Client: A target phenylalanine lies against my binder, with several binder side chains gathered around it. The target is a polymerase beta nucleotidyltransferase domain-containing protein from unclassified Nitrospirota, possibly just one domain of it.

Target sequence: MLRTTRRERIKSLAEDFNLDLIILFRMESKGLSCKKNDIDIAVRCNKKECDTHWDRGLVKAMADIFNNSRIALYQINEADPFLLFEIAYDGVPIYEKTQETYAAFQAWALDKFKKAEATLKQAQAMARL

Starting minibinder: ESLLQKQLRAMADLVEQAEVASPEENKKIAKKAEKIVDQSPDSIEEAAEEMIEEEGGDDEDAEERAEEMKRQGYEDFDVMLQYIKIAPKLNQ

Co-folded model of the target and the binder:
């Protein structure tokens, strides 16, 4: 197997599908169960619209790259704030369009998470009244 | 105590349970939460109608406040459910 094949294929995939960020997450600390379980991949699309048929092509391409048919794909633009936080702070970026893309995403996800956490705390407080 | 308040309290209790639950326990917690959320529109609507009656403002002001209360109610139930579904992963 060529040394740079996977990294280059991921970059080409990102360009073909207009992605600026690809993150692997839910990678268990032990053994990286990716081979025996779903590979959880989060992606961010540069375009305003990425339809459901776009997702099928992307999942197939990812399955080929990782040699694993069990790809669970998550669109960052549609993820709730708690999922975004998990992706940003439990994930490992495998592609970012610029060197600053991942860090900017982390800051944005943290902000969304803090706002959702505040809403959660307010809801819990109201429940106690 | 209104049905809405009882449901919000039940959701808050489930949030607390989800903070320490195993993944298998969390499946049961999430199912309970989903059932409460499914029932919440009726309680939110009833609370909104009661709010309009109690405030006695002109129809536009009272209706606007009731609509905002409903939006907030739906958001509160939704944010608690979202948290419950992912809590075991956040609290490892």
């Amino acid at each position: 197997m060529l040394r740079t094949t996977r990294r280059e294929r991921i970059k080409s995939l990102a360009e073909d599908f207009n992605l600026d960020l690809i993150i692997l997450f839910r990678m268990e600390s032990k053994g990286l169960s990716c081979k025996k379980n779903d590979i959880d991949i989060a992606v961010r699309c540069n375009k305003k619209e990425c339809d459901t048929h776009w997702d099928r092509g992307l999942v197939k391409a990812m399955a080929d790259i990782f040699n694993n048919s069990r790809i669970a794909l998550y669109q960052i633009n549609e993820a709730d704030p708690f999922l975004l936080f998990e992706i940003a702070y439990d994930g490992v970026p495998i592609y970012e369009k610029t060197q600053e893309t991942y860090a900017a995403f982390q800051a944005w996800a943290l902000d969304k998470f803090k706002k959702a956490e505040a809403t959660l705390k307010q809801a819990q407080a109201m429940a106690r009244l | 105590e209104s049905l809405l308040q009882k449901q919000l309290r039940a959701m808050a209790d489930l949030v607390e349970q989800a903070e320490v639950a195993s993944p298998e326990e969390n499946k049961k917690i999430a199912k309970k939460a989903e059932k409460i959320v499914d029932q919440s529109p009726d309680s939110i609507e009833e609370a909104a109608e009661e709010m309009i009656e109690e405030e006695g403002g002109d129809d536009e002001d009272a209706e606007e406040r009731a609509e905002e209360m409903k939006r907030q109610g739906y958001e509160d139930f939704d944010v608690m459910l979202q948290y419950i579904k992912i809590a075991p992963k956040l609290n490892q």

Consultant: That is the target's Phe82, in a mostly helical site met by the binder's first and third helices. Nothing here is measured: all structures and binding effects are model predictions. Every edit is to the binder, and each variant is compared with the parent, the best design so far.

Client: I'm tempted to drop Glu16→Tyr with Gln82→Tyr. Would I miss a better binder?

Consultant: No, predicted binding falls sharply. Glu16, in helix 1, grazes target Gln124, while Gln82, in helix 3, rests against target Asp80 and Phe82. The rings may be too bulky, but the variant has no reliable pose to inspect.

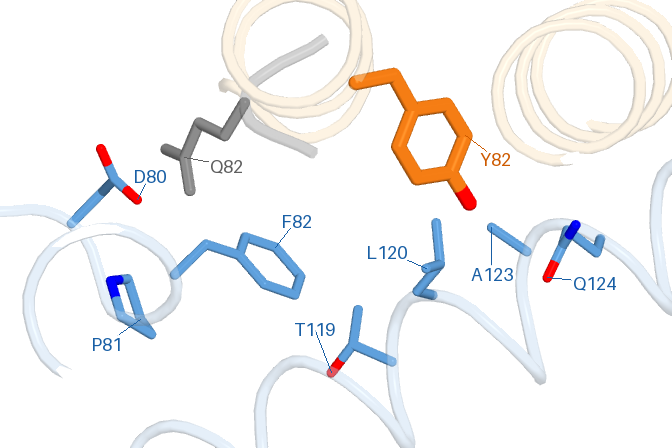
Gln82→Tyr overlaid on the parent's pose near target Asp80 and Phe82, with the old side chain gray, the new orange and target residues blue. Each close-up shows one of several predicted models, with close polar atoms joined by dashes; some don't hold up in repeat predictions, and the text doesn't count them.

Client: What do Leu8→Phe, Glu75→Ile and Lys89→Gln do to binding?

Consultant: Decline, predicted to be steep. In the parent, Leu8 brushes target Ala127, Glu75 meets target Thr119, and Lys89 touches target Glu86. Removing that charge could ease repulsion from nearby target Arg26, but also forfeits attraction to Glu86. No dependable complex emerges.

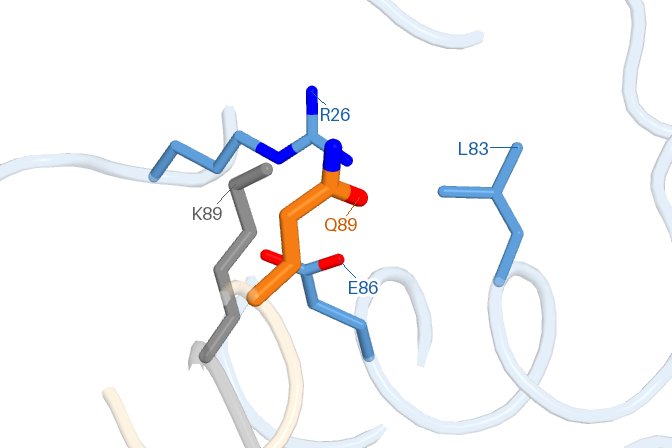
Lys89→Gln overlaid on the parent's pose near target Arg26 and Glu86.

Client: Do Val15→Tyr, Asp76→His and Ile86→Lys weaken or strengthen the association?

Consultant: They greatly weaken it in the model, leaving the pose uncertain. Val15 normally contacts target Leu120, Asp76 target Ala123, and Ile86 target Phe82 and Glu86. Lysine may be a poor substitute for isoleucine's hydrophobic cover over the ring.

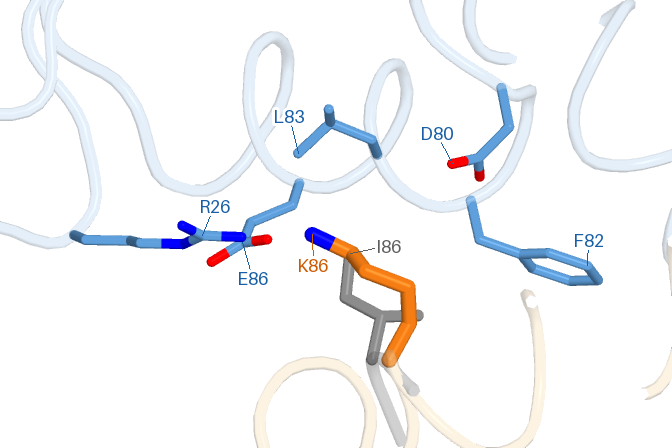
Ile86→Lys overlaid on the parent's pose near target Phe82 and Glu86.

Client: Would dropping Gln72→Lys with Asp76→Tyr cost me a better binder?

Consultant: Yes, keep it; predicted binding improves, and this becomes the parent. Both sit in helix 3. Asp76 reached only target Ala123, whereas tyrosine spreads across Thr119, Gln122, Ala123 and Met126. A broad ring plausibly suits this largely nonpolar surface better than a short acid. Position 72 goes from no steady contact to grazing target Gln122, so the credit cannot be separated. The gain comes despite Arg9 losing its hydrogen bond to the target backbone, and Val15 and Lys89 losing packing.

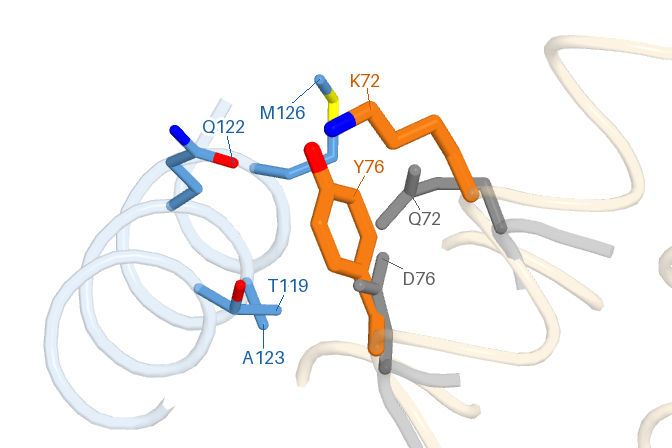
Asp76→Tyr and Gln72→Lys beside target Thr119, Gln122, Ala123 and Met126.

Client: A verdict on Arg9→Val, Asp13→Glu and Leu90→Met?

Consultant: Decline, a large predicted one, without a trustworthy pose. The parent's Arg9 skims target Ala127 and Arg128, Asp13 forms a salt bridge with that arginine, and Leu90 lightly touches target Phe82 and Phe85. Glutamate keeps the charge and methionine stays hydrophobic, so the cause is unclear.

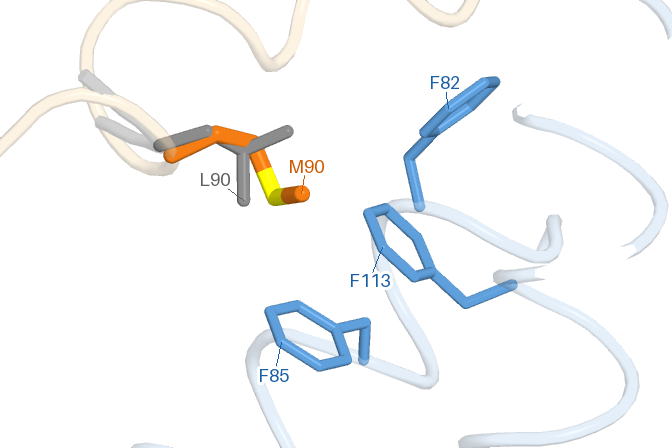
Leu90→Met overlaid on the parent's pose near target Phe82, Phe85 and Phe113.

Client: Is the association weaker or stronger with Asp13→Thr, Tyr76→Arg and Gln82→Tyr?

Consultant: Much weaker, by prediction, with no settled placement. Threonine cannot keep the salt bridge to target Arg128, arginine replaces the ring lying between target Thr119 and Met126, and position 82 again gains bulk beside target Asp80. Any could contribute.

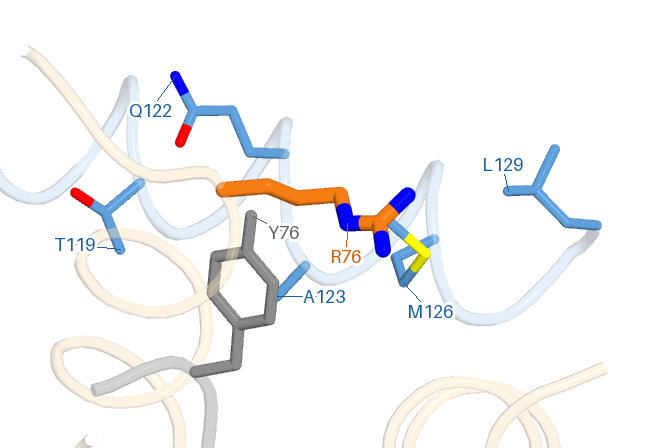
Tyr76→Arg overlaid on the parent's pose near target Thr119, Gln122, Ala123 and Met126.

Client: I'm tempted to skip Val20→Thr with Asn26→His. Would I miss anything?

Consultant: Yes, it is expected to bind better and becomes the parent. These positions, in helices 1 and 2, make no steady target contact before or after, and binder Gln5 loses a hydrogen bond to target Leu129's backbone. The contacts don't explain the gain.

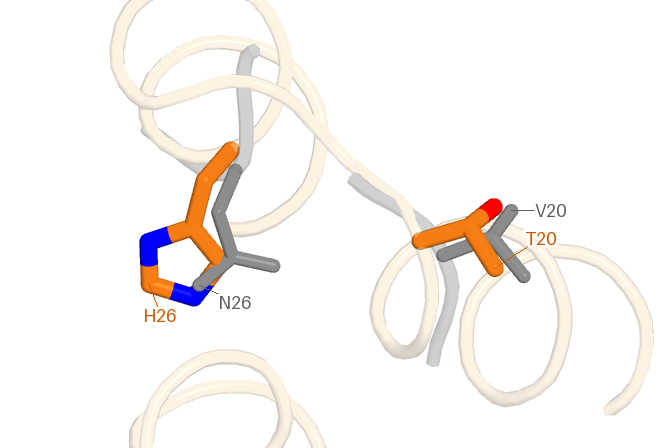
Val20→Thr and Asn26→His, with no target residue close enough to draw.

Client: Sum up Arg9→Ile, Tyr83→Ile and Lys89→Asn.

Consultant: Decline. The computed loss is large and the pose unresolved. Arg9 only skims the target, but Tyr83 lies against target Phe82 and Leu120, and Lys89 now forms a salt bridge with target Glu86. Isoleucine may not span the hydrophobic pair, and asparagine has no charge to offer.

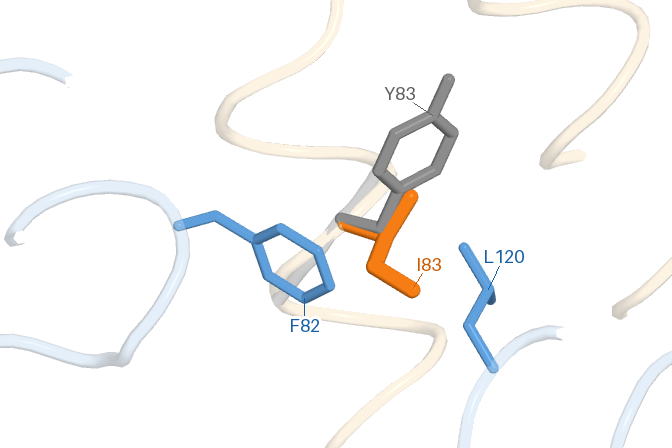
Tyr83→Ile overlaid on the parent's pose near target Phe82 and Leu120.

Client: Do Glu75→Lys, Tyr83→Phe and Leu90→Ser loosen or tighten binding?

Consultant: They loosen it greatly in the prediction, which finds no convincing arrangement. The charge reverses beside target Thr119, position 83 keeps its ring but loses its hydroxyl, and a small polar residue replaces the leucine touching target Phe82. This doesn't establish that the hydroxyl matters.

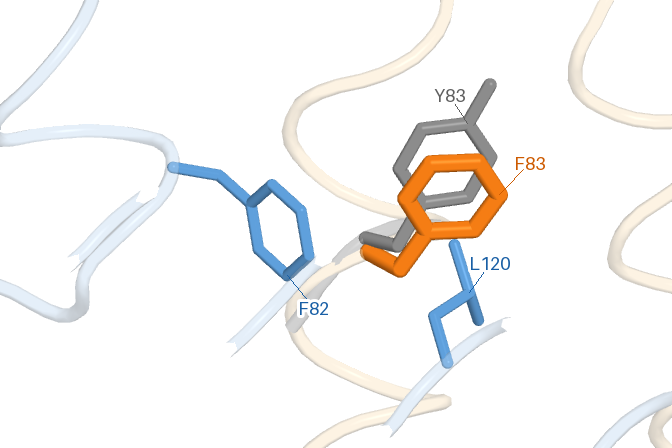
Tyr83→Phe overlaid on the parent's pose near target Phe82 and Leu120.

Client: Can I drop Gly73→Val with Gln82→Asn without missing a better binder?

Consultant: Yes, predicted binding is far poorer, with no reliable pose. Gly73 has no steady target contact, though branched valine could disturb helix 3. Asparagine shortens the amide that reaches target Asp80 and Phe82. This pair alone cannot assign blame.

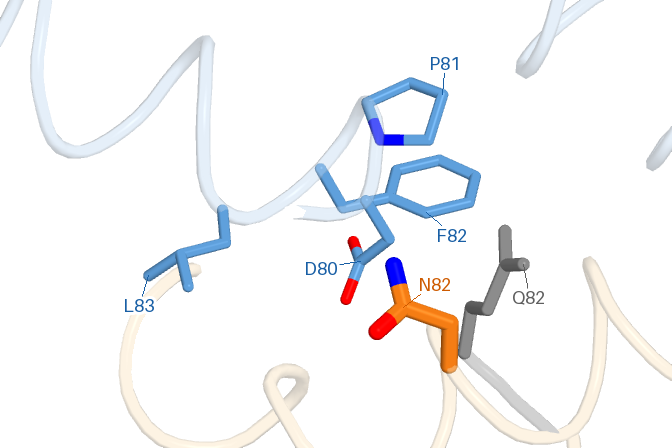
Gln82→Asn overlaid on the parent's pose near target Asp80 and Phe82.

Client: Your word for Leu8→Met, Asp13→Asn and Lys89→His?

Consultant: Decline, and a severe one as modelled. Leu8 rests on target Ala127, while Asp13 and Lys89 pair with target Arg128 and Glu86. Asparagine and mostly neutral histidine would probably give up both salt bridges, though the pose is too uncertain to tell.

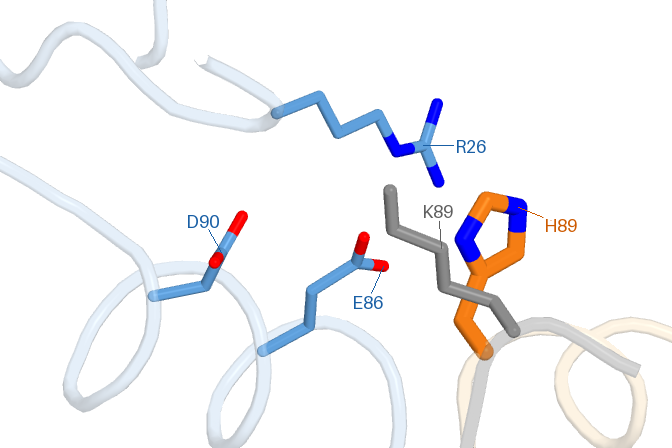
Lys89→His overlaid on the parent's pose near target Arg26, Glu86 and Asp90.

Client: Do Pro41→Ile, Gly57→Asp and Gln82→Asn weaken or strengthen the association?

Consultant: They strengthen it in the model, giving a new parent. Positions 41, in helix 2, and 57, in a loop, stay off the target. Asn82 keeps target Asp80 but lets go of Phe82. Elsewhere, Leu8 gains target Met126, Leu90 gains target Phe85, and Lys89 adds a salt bridge to target Asp90. Slightly different seating may explain the benefit. Asparagine at 82 can evidently be accommodated, though no edit earns individual credit.

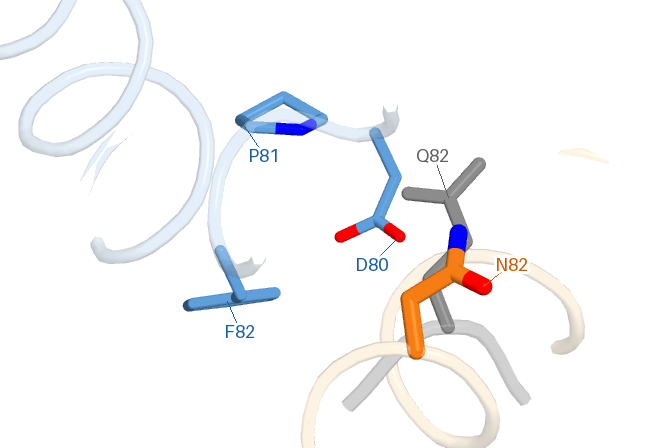
Gln82→Asn beside target Asp80, Pro81 and Phe82.

Client: I'm inclined to drop Ala30→Arg with Gly73→Val. Would I lose a better binder?

Consultant: No, predicted binding is about the same, so the parent stays. Neither position, in helices 2 and 3, holds a target contact before or after. Val73 and Asn82 coexist here, so their earlier poor showing seems to depend on the surrounding sequence.

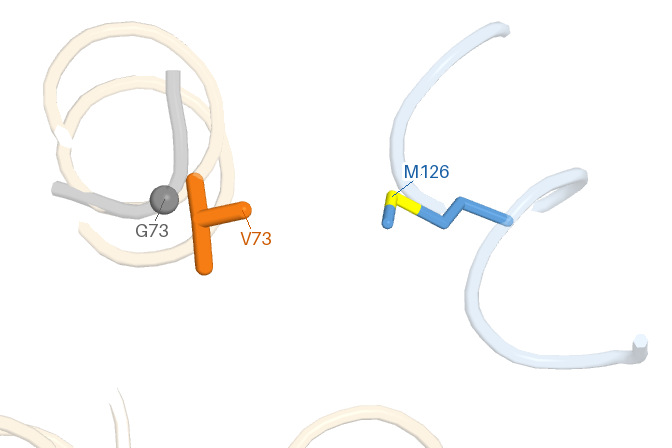
Gly73→Val with target Met126 nearby.

Client: A verdict on Glu75→Gln, Tyr76→Met and Leu90→Ser?

Consultant: Decline, computed to be large. Gln75 still meets target Thr119. Met76 retains target Gln122, Ala123 and Met126 but lacks tyrosine's contact with Thr119. Ser90 abandons target Phe85 and Phe113, which leucine touched. Binder Val79 also loses target Ala116, while Lys89 picks up target Arg26. Thinner hydrophobic coverage along helix 3 is a likely cause.

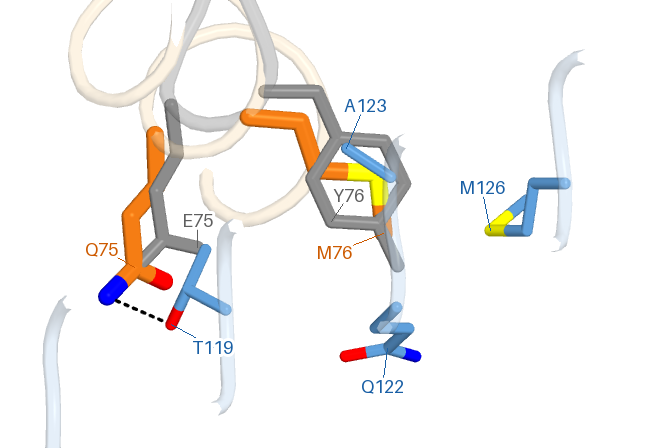
Tyr76→Met and Glu75→Gln beside target Thr119, Gln122, Ala123 and Met126.

Client: Does Lys6→Gln with Ile36→Val weaken or strengthen binding?

Consultant: Neither, the model suggests, and the parent stands. These positions in helices 1 and 2 lack steady target contacts in both designs, which may be why losing a charge and a methyl group matters little.

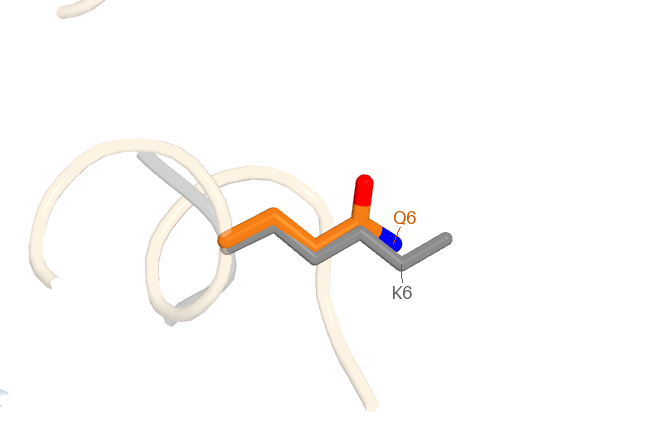
Lys6→Gln, with no target residue near enough to draw.

Client: Would leaving out Arg9→Lys, Met80→Ser and Tyr83→Glu mean missing a better binder?

Consultant: No, expected binding drops steeply and no clear pose remains. Arg9 merely brushes target residues 127 to 129. Met80 covers target Leu120 and Ala123, and Tyr83 covers Phe82 and Leu120. A small alcohol and an acid probably suit that oily surface poorly.

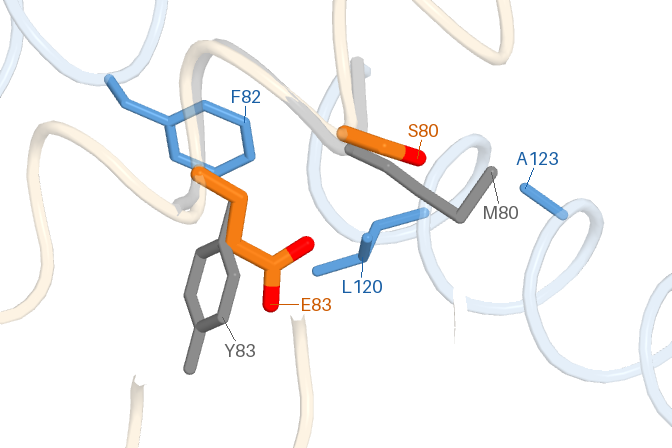
Tyr83→Glu and Met80→Ser overlaid on the parent's pose near target Phe82, Leu120 and Ala123.

Client: Describe Ala12→Tyr, Tyr83→Gln and Leu90→Glu.

Consultant: Decline, predicted to be large, with the placement in doubt. Tyrosine could crowd target Ala127 and Arg128, which Ala12 just reaches. The other edits put polar groups against target Phe82 and Leu120, and a charge against Phe85 and Phe113, where hydrophobic packing was.

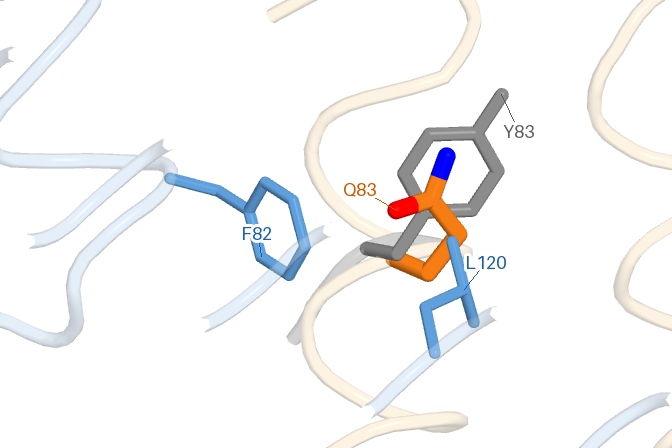
Tyr83→Gln overlaid on the parent's pose near target Phe82 and Leu120.

Client: Is the association weaker or stronger with Asp59→Ser and Lys89→Arg?

Consultant: Neither, by prediction, so the parent stays. Loop position 59 remains off the target. Lys89 bridges to target Glu86 and Asp90, while arginine keeps only Glu86 and sits against the like charge of Arg26. Binder Leu90 trades target Phe85 for Phe82. Keeping a positive charge may be enough.

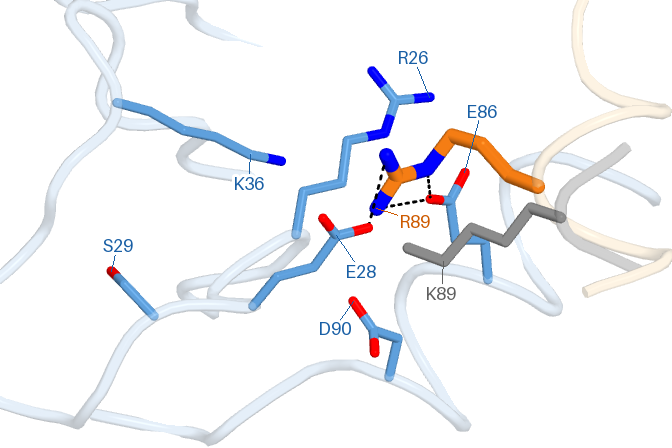
Lys89→Arg near target Arg26, Glu86 and Asp90.

Client: Which design is best overall?

Consultant: The one carrying Val20→Thr, Asn26→His, Pro41→Ile, Gly57→Asp, Gln72→Lys, Asp76→Tyr and Gln82→Asn. It is predicted to bind far better than the start, with a confidently modelled interface.

Final sequence: ESLLQKQLRAMADLVEQAETASPEEHKKIAKKAEKIVDQSIDSIEEAAEEMIEEEGDDDEDAEERAEEMKRKGYEYFDVMLNYIKIAPKLNQ

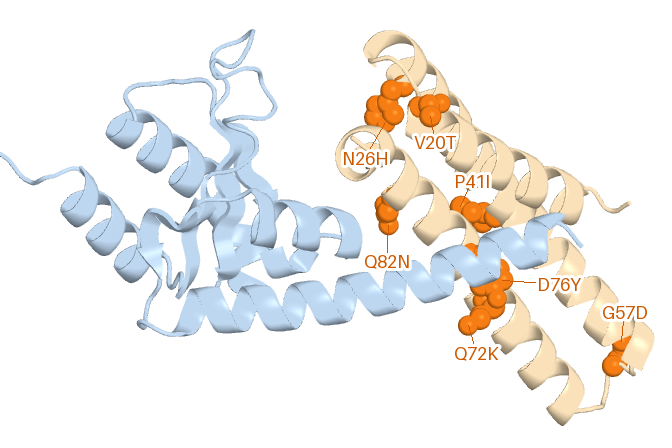
The final complex, with the target pale blue, the binder pale orange and side chains that differ from the start as orange spheres.

Client: What does this target want from a binder?

Consultant: The predictions favor a hydrophobic face on helix 3. That means a broad ring at 76 across target Thr119 to Met126, with Val79, Met80, Tyr83 and Ile86 covering target Phe82, Leu120 and their neighbors, and Leu90 against target Phe85 and Phe113. At the margins, they favor a small amide at 82 beside target Asp80, Glu75 against target Thr119, and a positive charge at 89 facing target Glu86 and Asp90.

Helix 1 holds the end of the target chain: Gln5 hydrogen-bonds to the backbone of Met126 and Ala127, Leu8 lies against both, and the binder's Asp13 and Glu16 pair with Arg128.

The predictions argue against shrinking the hydrophobic face or making it polar, putting tyrosine at 82, or neutralizing 13 or 89. Every variant replacing Arg9, Tyr83 or Leu90 also fares badly. These edits all come in groups, so each warning about a single position remains an inference.